# Changes to an antibody Fv against a Corynebacterium pentapeptide repeat-containing protein

Target, whose residues carry no prefix: MYKQTPDTWFQEFAGRDISGKDFSGYDLTGINLEASICRGCSFRGAMLAWAILHNAYMKPVIASSEQLAHCEGFEADASEAVGMSL

Starting Fv, with heavy (H:) and light (L:) chains each numbered sequentially: VH: EVQLLESGGGLVQPGGSLRLSCAASGFTLSGYIMSWVRQAPGKGLEWVSAILRRTGNTYYADSVKGRFTISRDNSKNTLYLQMNSLRAEDTAVYYCAKLLSPYMPFDFWGQGTLVTVSS VL: DIQMTQSPSSLSASVGDRVTITCRASQSTETPANWYQQKPGKAPKLLIYATSKLQSGVPSRFSGSGSGTDFTLTISSLQPEDFATYYCQQFYRLKFTFGQGTKVEIK

This is the structural model for those sequences.
């Protein structure tokens, strides 16, 4: 069951340092994370369809390669980070 | 209660343009991902386009990219599809549909509007 | 891009029969499948979402299952109102794909 995502989040984080934020279990469909700093963020069990990751700093993150494949601006190596035990 | 009402379909010549509208009531369009899905006569369903909640980012099927534009007017709670450079293969019933995240089903559909592209 | 291939493309069955429709994705997506019913002249109607969850108002004779590349819609006891075409659907890599449809006719 996905946690309900606050409406403000969809545009709140672009360009910001949100390092270490725990997004676990949230429906982040369509969230704008462009140019954000997401070092150490967890996306465990989160839905990332159409999440916007252009120029986002996603290393390290806890996420699977399949989660990240559904994102706009996905980079092939984003899943190499800390999230190996998803 | 919840309604989606498509309009603007009709007969148009190849190369022509048409704008479809989808008036929503019973919910706020910008809070949901909205989509167009089409069905050629006697054929299956084909996704056309989507516009994301809040941000308004848009996505298109390859078959229509560059020719069709999805948009919304939040003050009128109305979704649009501008169709340019129409081709015979664009002939279809066009449905307006609400997308439900995270599992991504189309959970509510309008009744459709027919677009016929013919000489 | 993925393709979703439904089997069979059409079938005839009697009232009371157990009907199984399969949908195969061309590659594993790790995303759920959704299922729709469409009666002639009508808009599609969501039946099953998240692979196995019934939409509100859908009779319990409908069920869904599957994972990986293979997904199944089952009607445990076919009723006359189940004459329709059924579609599977997934989201993968920024796009939606529907199966080609399965037409269910009553003998």
């Amino acid at each position: 069951m996905y946690k309900q995502t606050p409406d403000t989040w969809f545009q709140e984080f672009a360009g910001r340092d949100i390092s270490g934020k725990d997004f676990s279990g949230y429906d982040l469909t369509g969230i704008n994370l462009e140019a954000s700093i997401c070092r150490g963020c967890s996306f465990r069990g989160a839905m990332l369809a159409w999440a916007i990751l252009h120029n986002a700093y996603m290393k390290p993150v806890i996420a699977s390669s399949e989660q990240l494949a559904h994102c706009e601006g996905f980079e092939a190596d984003a899943s190499e980070a800390v999230g190996m035990s998803l | 209660e919840v309604q989606l009402l498509e309009s603007g379909g009709g007969l148009v010549q190849p190369g022509g343009s048409l704008r479809l509208s989808c008036a929503a009531s019973g919910f706020t369009l910008s809070g949901y991902i909205m989509s167009w899905v089409r069905q050629a006569p006697g054929k299956g369903l084909e996704w056309v386009s989507a516009i994301l909640r809040r941000t308004g980012n848009t996505y298109y099927a390859d078959s229509v990219k560059g020719r069709f534009t999805i948009s919304r007017d939040n003050s009128k709670n109305t979704l649009y599809l501008q169709m340019n450079s129409l081709r015979a293969e664009d002939t279809a019933v066009y449905y307006c549909a609400k997308l439900l995240s995270p599992y991504m089903p189309f959970d509510f559909w309008g009744q459709g509007t027919l677009v016929t592209v013919s000489s | 891009d993925i393709q979703m291939t439904q089997s069979p493309s059409s079938l005839s069955a009697s009232v009371g029969d157990r009907v199984t429709i399969t949908c195969r994705a061309s590659q594993s997506t790790e995303t759920p499948a959704n299922w729709y019913q469409q009666k002639p002249g009508k808009a599609p109607k969501l039946l099953i979402y998240a692979t196995s969850k019934l939409q509100s108002g859908v009779p319990s004779r409908f069920s869904g299952s599957g994972s990986g590349t293979d997904f199944t819609l089952t009607i445990s006891s076919l009723q006359p109102e189940d004459f329709a075409t059924y579609y599977c659907q997934q989201f993968y890599r920024l796009k939606f794909t529907f199966g080609q449809g399965t037409k269910v006719e009553i003998k």

Every structure and outcome described here came from a model's prediction rather than an experiment.

## L:R93Y

Compared with the parent sequence, meaning the best design so far, L:R93Y was computed to be negative for binding. In CDR-L3, L:R93 had rested against A69 and made a backbone hydrogen bond to H70, both helical residues of the target. The mutant could not be placed on the target reliably. A backbone bond does not require arginine, so the loss may have reflected the side chain's flexibility or charge.

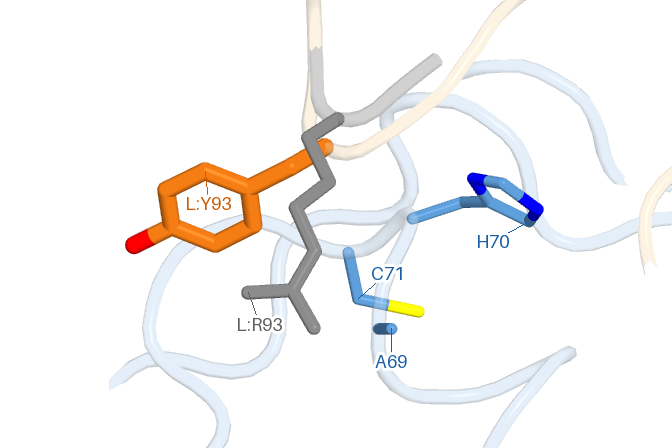
L:R93Y near A69, H70 and C71, with the old side chain in gray, the new one in orange and target residues in blue. Only one of the repeated predictions is pictured each time, with dashes for its possible hydrogen bonds; the text counts only contacts that most of the models share.

## L:F91T

Predicted binding after L:F91T was reduced. The ring of L:F91, also in CDR-L3, had touched A49, W50 and H70, linking a target loop to a helix. With threonine, the binding arrangement became uncertain. A short, branched side chain probably could not span the same surface.

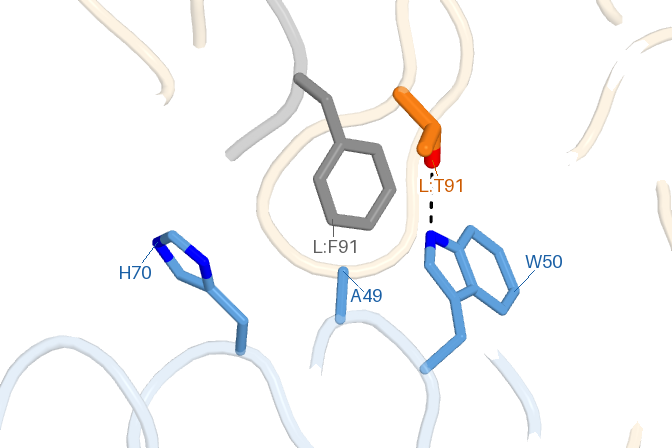
L:F91T with target residues A49, W50 and H70.

## H:L52S + L:R93L

The H:L52S + L:R93L mutant was predicted to bind far more weakly than the parent sequence. H:L52 in CDR-H2 had lain against W50, while L:R93 had met A69 and H70. Serine offers little nonpolar surface to a tryptophan, and leucine lacks arginine's reach and charge. No dependable complex emerged, and the loss could not be divided between the changes.

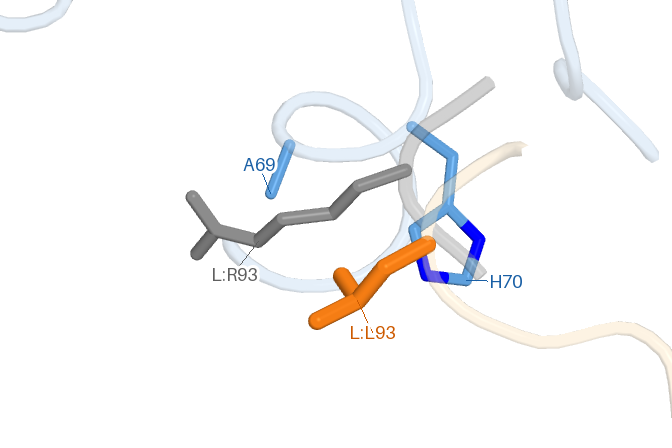
L:R93L beside target residues A69 and H70.

## H:R53S

With H:R53S, the binder underperformed the parent sequence in the prediction. This CDR-H2 arginine had packed against F10 on a target helix, and the mutant's position on the target was unresolved. Arginine can lay its long chain and flat charged end against an aromatic ring, a contact that serine was probably too short to replace.

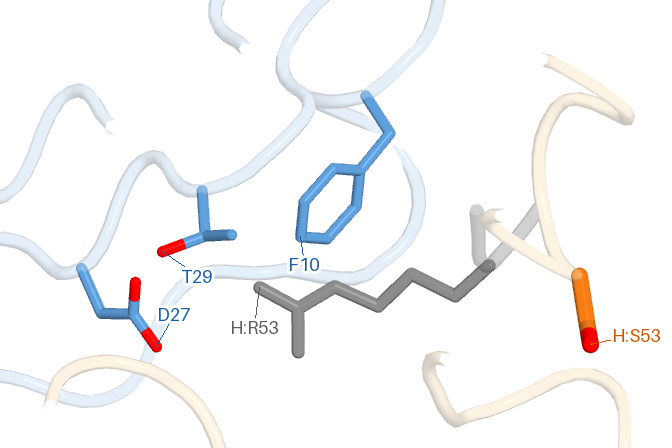
H:R53S, laid onto the earlier design's pose, with target residues F10, D27 and T29.

## L:L94Y

The computed effect of L:L94Y was strongly negative for binding. L:L94 in CDR-L3 had engaged W50 through both packing and a backbone hydrogen bond. The mutant yielded no trustworthy model of the complex. One possibility was that a broad, rigid ring could not fit while the backbone stayed in place.

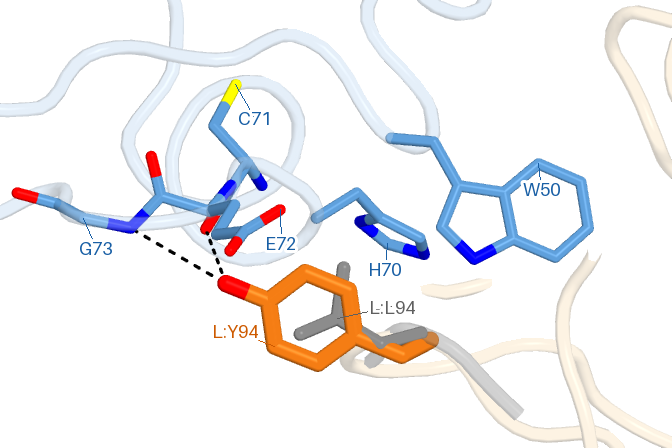
L:L94Y among target residues W50, H70, C71, E72 and G73.

## H:L52Y

After H:L52Y, modelled binding fell sharply. The leucine's contact with W50 was again at stake, and the mutant did not settle convincingly on the target. Together with the earlier serine mutant, this suggested a preference for a medium-sized nonpolar side chain, although only tyrosine was tested alone.

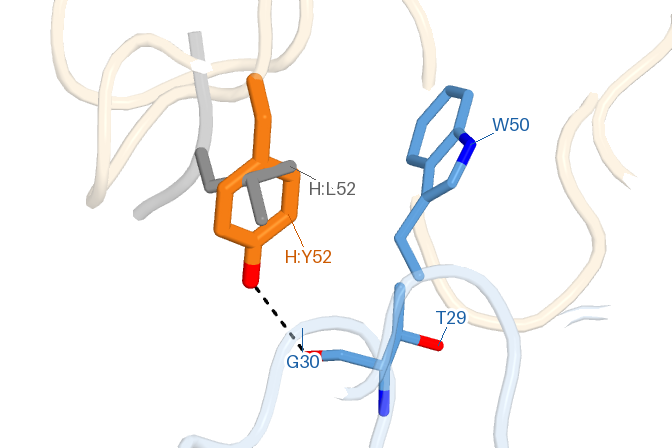
H:L52Y near target residues T29, G30 and W50.

## L:L94R

The L:L94R mutant was predicted to bind far more tightly than the parent sequence. Arginine preserved leucine's packing and backbone hydrogen bond with W50. It also reached H70 and E72 and donated hydrogen bonds to the backbone of A69 and C71. Elsewhere, H:M104 lost contact with T29.

Since tyrosine had done poorly here, extra size was an unlikely explanation. Arginine's slender, flexible chain could apparently pass along W50 and deliver its donors to backbone oxygens at the end of the helix. L:L94R was carried forward.

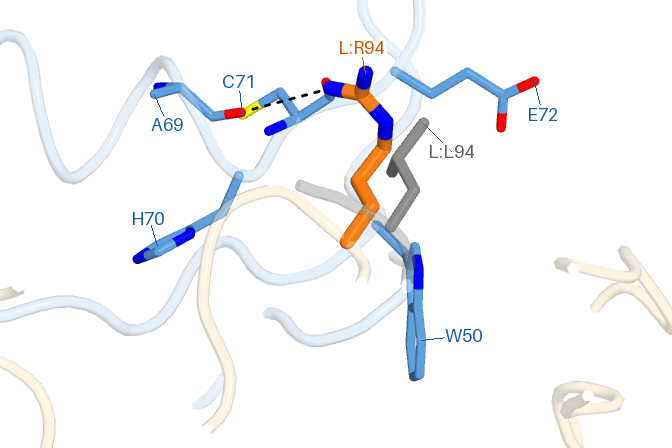
L:L94R with target residues W50, A69, H70, C71 and E72.

## L:F91M + L:R93W

In the model, L:F91M + L:R93W fell far below the new parent sequence. L:F91 had been touching M47, A49, W50 and H70, and L:R93 had retained its contacts with A69 and H70. The mutant had no well-defined placement. Methionine lacks a flat ring and tryptophan adds rigid bulk, so either change could have disturbed CDR-L3.

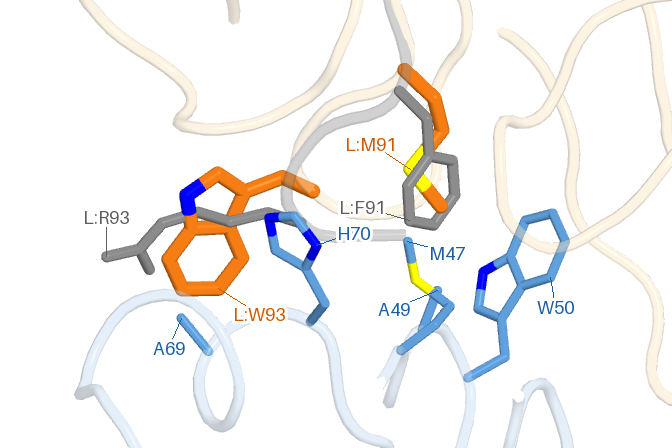
L:F91M + L:R93W with target residues M47, A49, W50, A69 and H70.

## H:N57R

H:N57R was computed to be roughly flat for binding. The CDR-H2 asparagine had only grazed I52, whereas arginine packed against it and formed a salt bridge with E72. L:Y92 also gained a hydrogen bond to E66, and L:E30 no longer sat close to that like charge. These contacts did not explain the lack of gain, though the cost of shedding water and ordering a long side chain can offset a salt bridge. The parent sequence was retained.

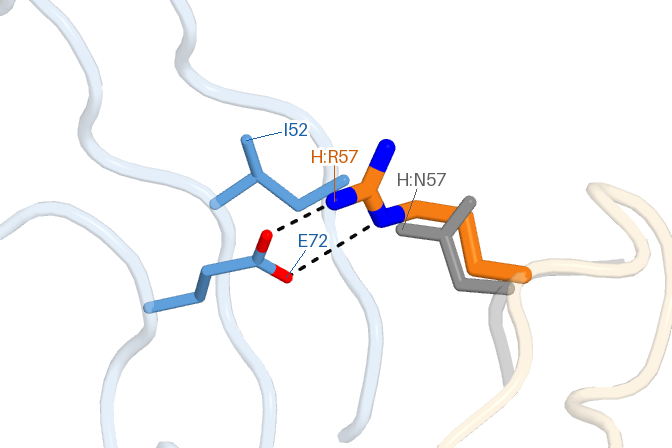
H:N57R beside target residues I52 and E72.

## H:Y103R

Predicted binding dropped steeply after H:Y103R. H:Y103 in CDR-H3 had packed against Y2 near the target's amino terminus, and the mutant could not be positioned with any certainty. Pairing the two aromatic rings may have held this edge of the interface in a way that a flexible, charged side chain could not.

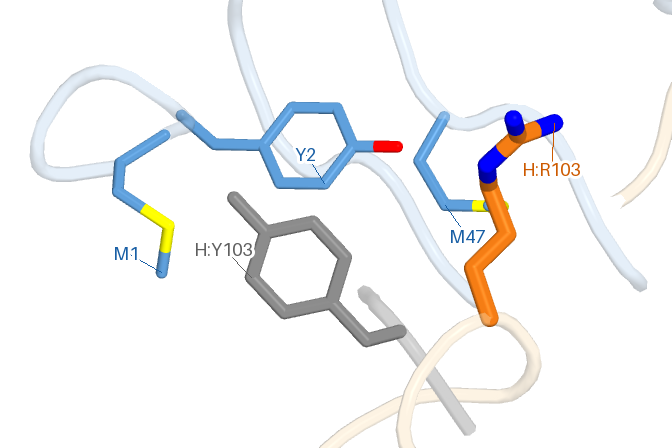
H:Y103R near target residues M1, Y2 and M47.

## H:N57V + L:S28D

Against the parent sequence, H:N57V + L:S28D was expected to bind more weakly. Valine brushed I52 and E72, where asparagine had brushed I52. In CDR-L1, the faint contact of L:S28 with E66 gave way to an aspartate with no consistent partner. As with H:N57R, L:Y92 gained a hydrogen bond to E66 and the close approach of L:E30 to E66 disappeared. Adding negative charge near E66 or removing a polar group near E72 might have been responsible, but neither was isolated.

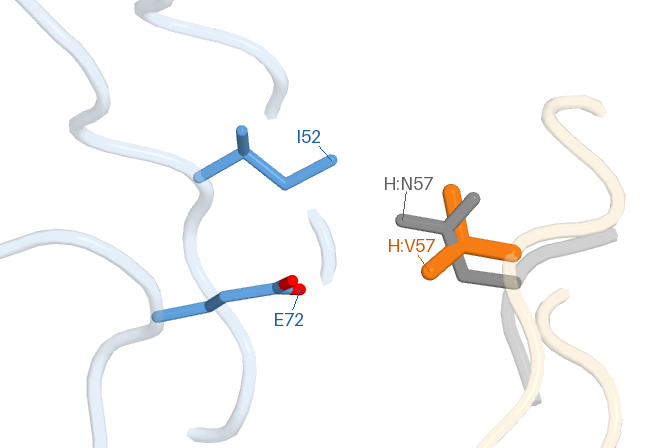
H:N57V with target residues I52 and E72.

## L:T29S + L:F96N

The L:T29S + L:F96N binder outperformed the parent sequence in the prediction. L:T29 in CDR-L1 had lightly touched E66 and H70, and serine kept only the touch on E66. L:F96 in CDR-L3 had packed against W50, which asparagine scarcely reached.

Around E66, L:T31 gained a hydrogen bond and L:Y92 gained packing, while L:E30 lost both its packing and its like-charge approach. The smaller side chains may have let the light-chain loops settle more favorably, although neither could be credited alone. Both changes were carried forward.

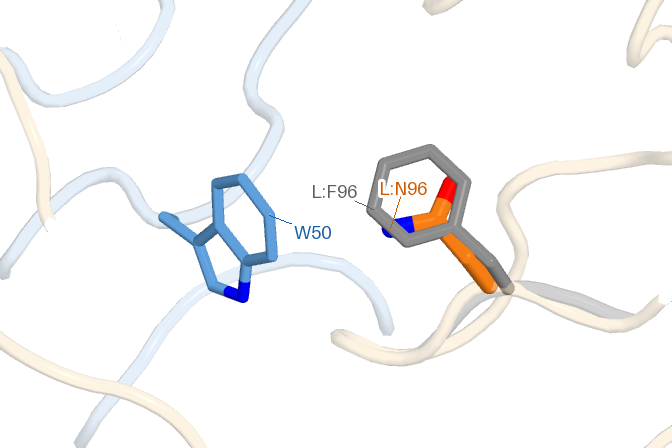
L:F96N beside target residue W50.

## H:I33T + L:N96Y

The calculation for H:I33T + L:N96Y was strongly negative for binding. H:I33 in CDR-H1 had packed against W50, and L:N96 had made only marginal contact with it. No reliable arrangement was found for the mutant. Threonine reduced the nonpolar surface beside W50, while tyrosine may have crowded it, and their effects could not be separated.

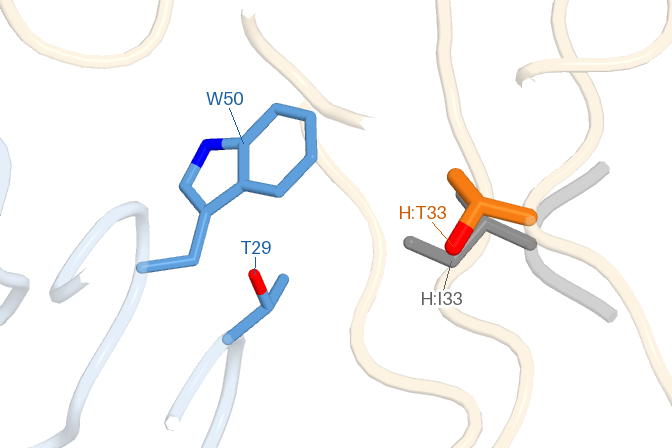
H:I33T near target residues T29 and W50.

## H:M104V

Binding after H:M104V was predicted to be much weaker. The CDR-H3 methionine had packed against M47 and W50, but valine made no lasting contact with the target. Packing was also lost between H:L99 and W50, H:S101 and T29, and L:F91 and M47. Methionine's long, unbranched chain therefore seemed to support the neighboring contacts in a way that hydrophobicity alone could not.

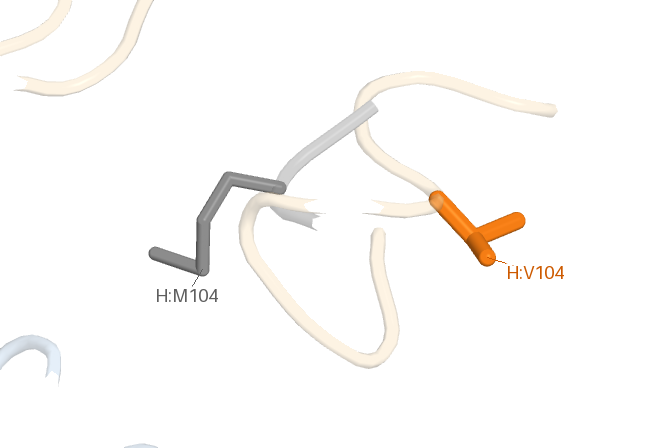
H:M104V, with the old binder laid onto the new pose and no target residue close enough to be drawn.

## H:Y59Q

The H:Y59Q mutant was modelled as binding more tightly than the parent sequence. In CDR-H2, glutamine kept tyrosine's packing on W50 and its hydrogen bond to E72, while giving up packing on E72. Framework residue H:W47 gained contact with W50 as H:I33 lost it, and H:N57 formed a hydrogen bond to E72. A slimmer hydrogen-bond donor apparently allowed both target residues to sit more favorably against the heavy chain. H:Y59Q was carried forward.

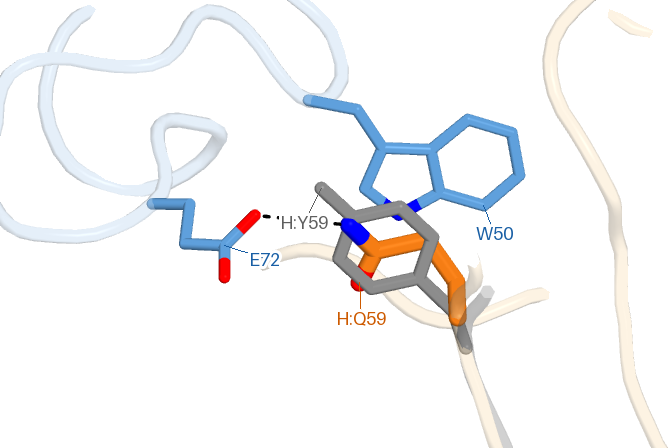
H:Y59Q with target residues W50 and E72.

## H:Q59Y + L:Y92N

With H:Q59Y + L:Y92N, predicted performance was about that of the parent sequence. The restored tyrosine again packed on W50 and E72 and bonded to E72. H:I33 regained W50, H:N57 lost its bond to E72, and H:M104 lost A49.

In CDR-L3, asparagine only skimmed H70, where L:Y92 had packed against E66 and H70. L:S29 gained a backbone hydrogen bond to H70, and L:E30 traded its backbone bond to E66 for a bond to S64. Because glutamine had earlier been favored at H:59, L:Y92N may have offset the reversion, but it was not tested alone. The parent sequence was retained.

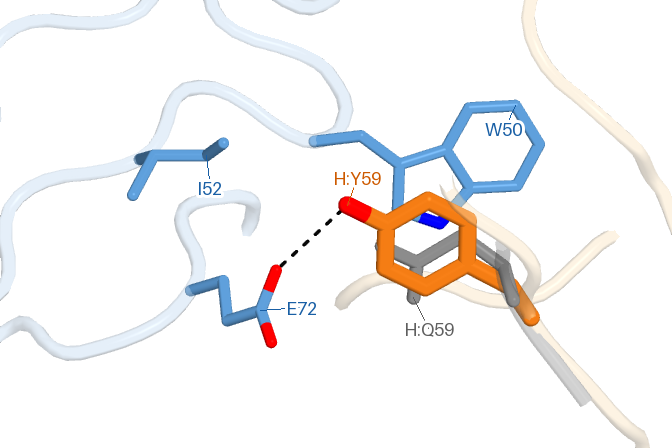
H:Q59Y with target residues W50, I52 and E72.

## The resulting design

The best design overall carried H:Y59Q + L:T29S + L:L94R + L:F96N. It was predicted to bind far better than the starting Fv, with a confidently modelled interface.

Final sequence: VH: EVQLLESGGGLVQPGGSLRLSCAASGFTLSGYIMSWVRQAPGKGLEWVSAILRRTGNTQYADSVKGRFTISRDNSKNTLYLQMNSLRAEDTAVYYCAKLLSPYMPFDFWGQGTLVTVSS VL: DIQMTQSPSSLSASVGDRVTITCRASQSSETPANWYQQKPGKAPKLLIYATSKLQSGVPSRFSGSGSGTDFTLTISSLQPEDFATYYCQQFYRRKNTFGQGTKVEIK

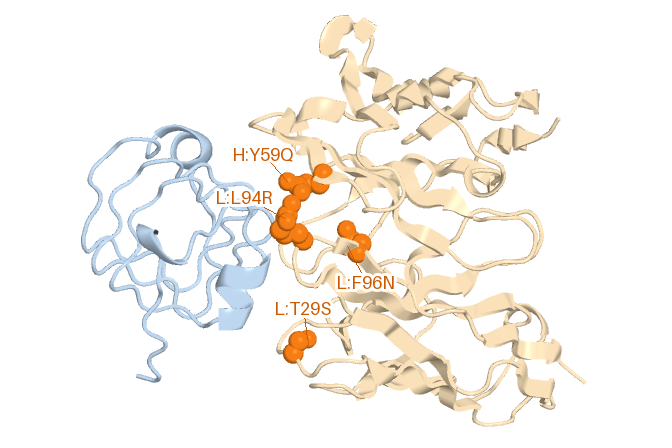
The final complex, with the target in pale blue, the binder in pale orange and side chains that differ from the start as orange spheres.

## What the target wants from a binder

The predictions favored enclosing W50 with both chains, using H:W47, H:A50, H:L52, H:Q59, H:L99, H:M104, L:F91 and L:R94. Shape appeared to matter as much as hydrophobicity, with a medium aliphatic side chain preferred at H:52, a long unbranched one at H:104 and an aromatic ring at L:91. The largest predicted gain came from arginine at L:94, which reached from W50 toward H70 and C71.

Around this center, the models favored hydrogen-bond donors facing the target's acids: H:N57 and H:Q59 at E72, L:T31 at E66 and H:S101 at D27. They also favored keeping the ring of H:Y103 against Y2, and arginine at L:93 and H:53. In the final model H:R53 formed a salt bridge with D7, while H:R54 contacted D7 and F10. The smaller L:S29 and L:N96 were supported only as a pair.

The predictions argued against tyrosine at H:52, L:93 or L:94, against shortening H:R53, H:M104 or L:F91, and against a charged replacement for H:Y103. An extra salt bridge from H:57 brought no predicted benefit, so a new contact was not in itself a reason to keep a change.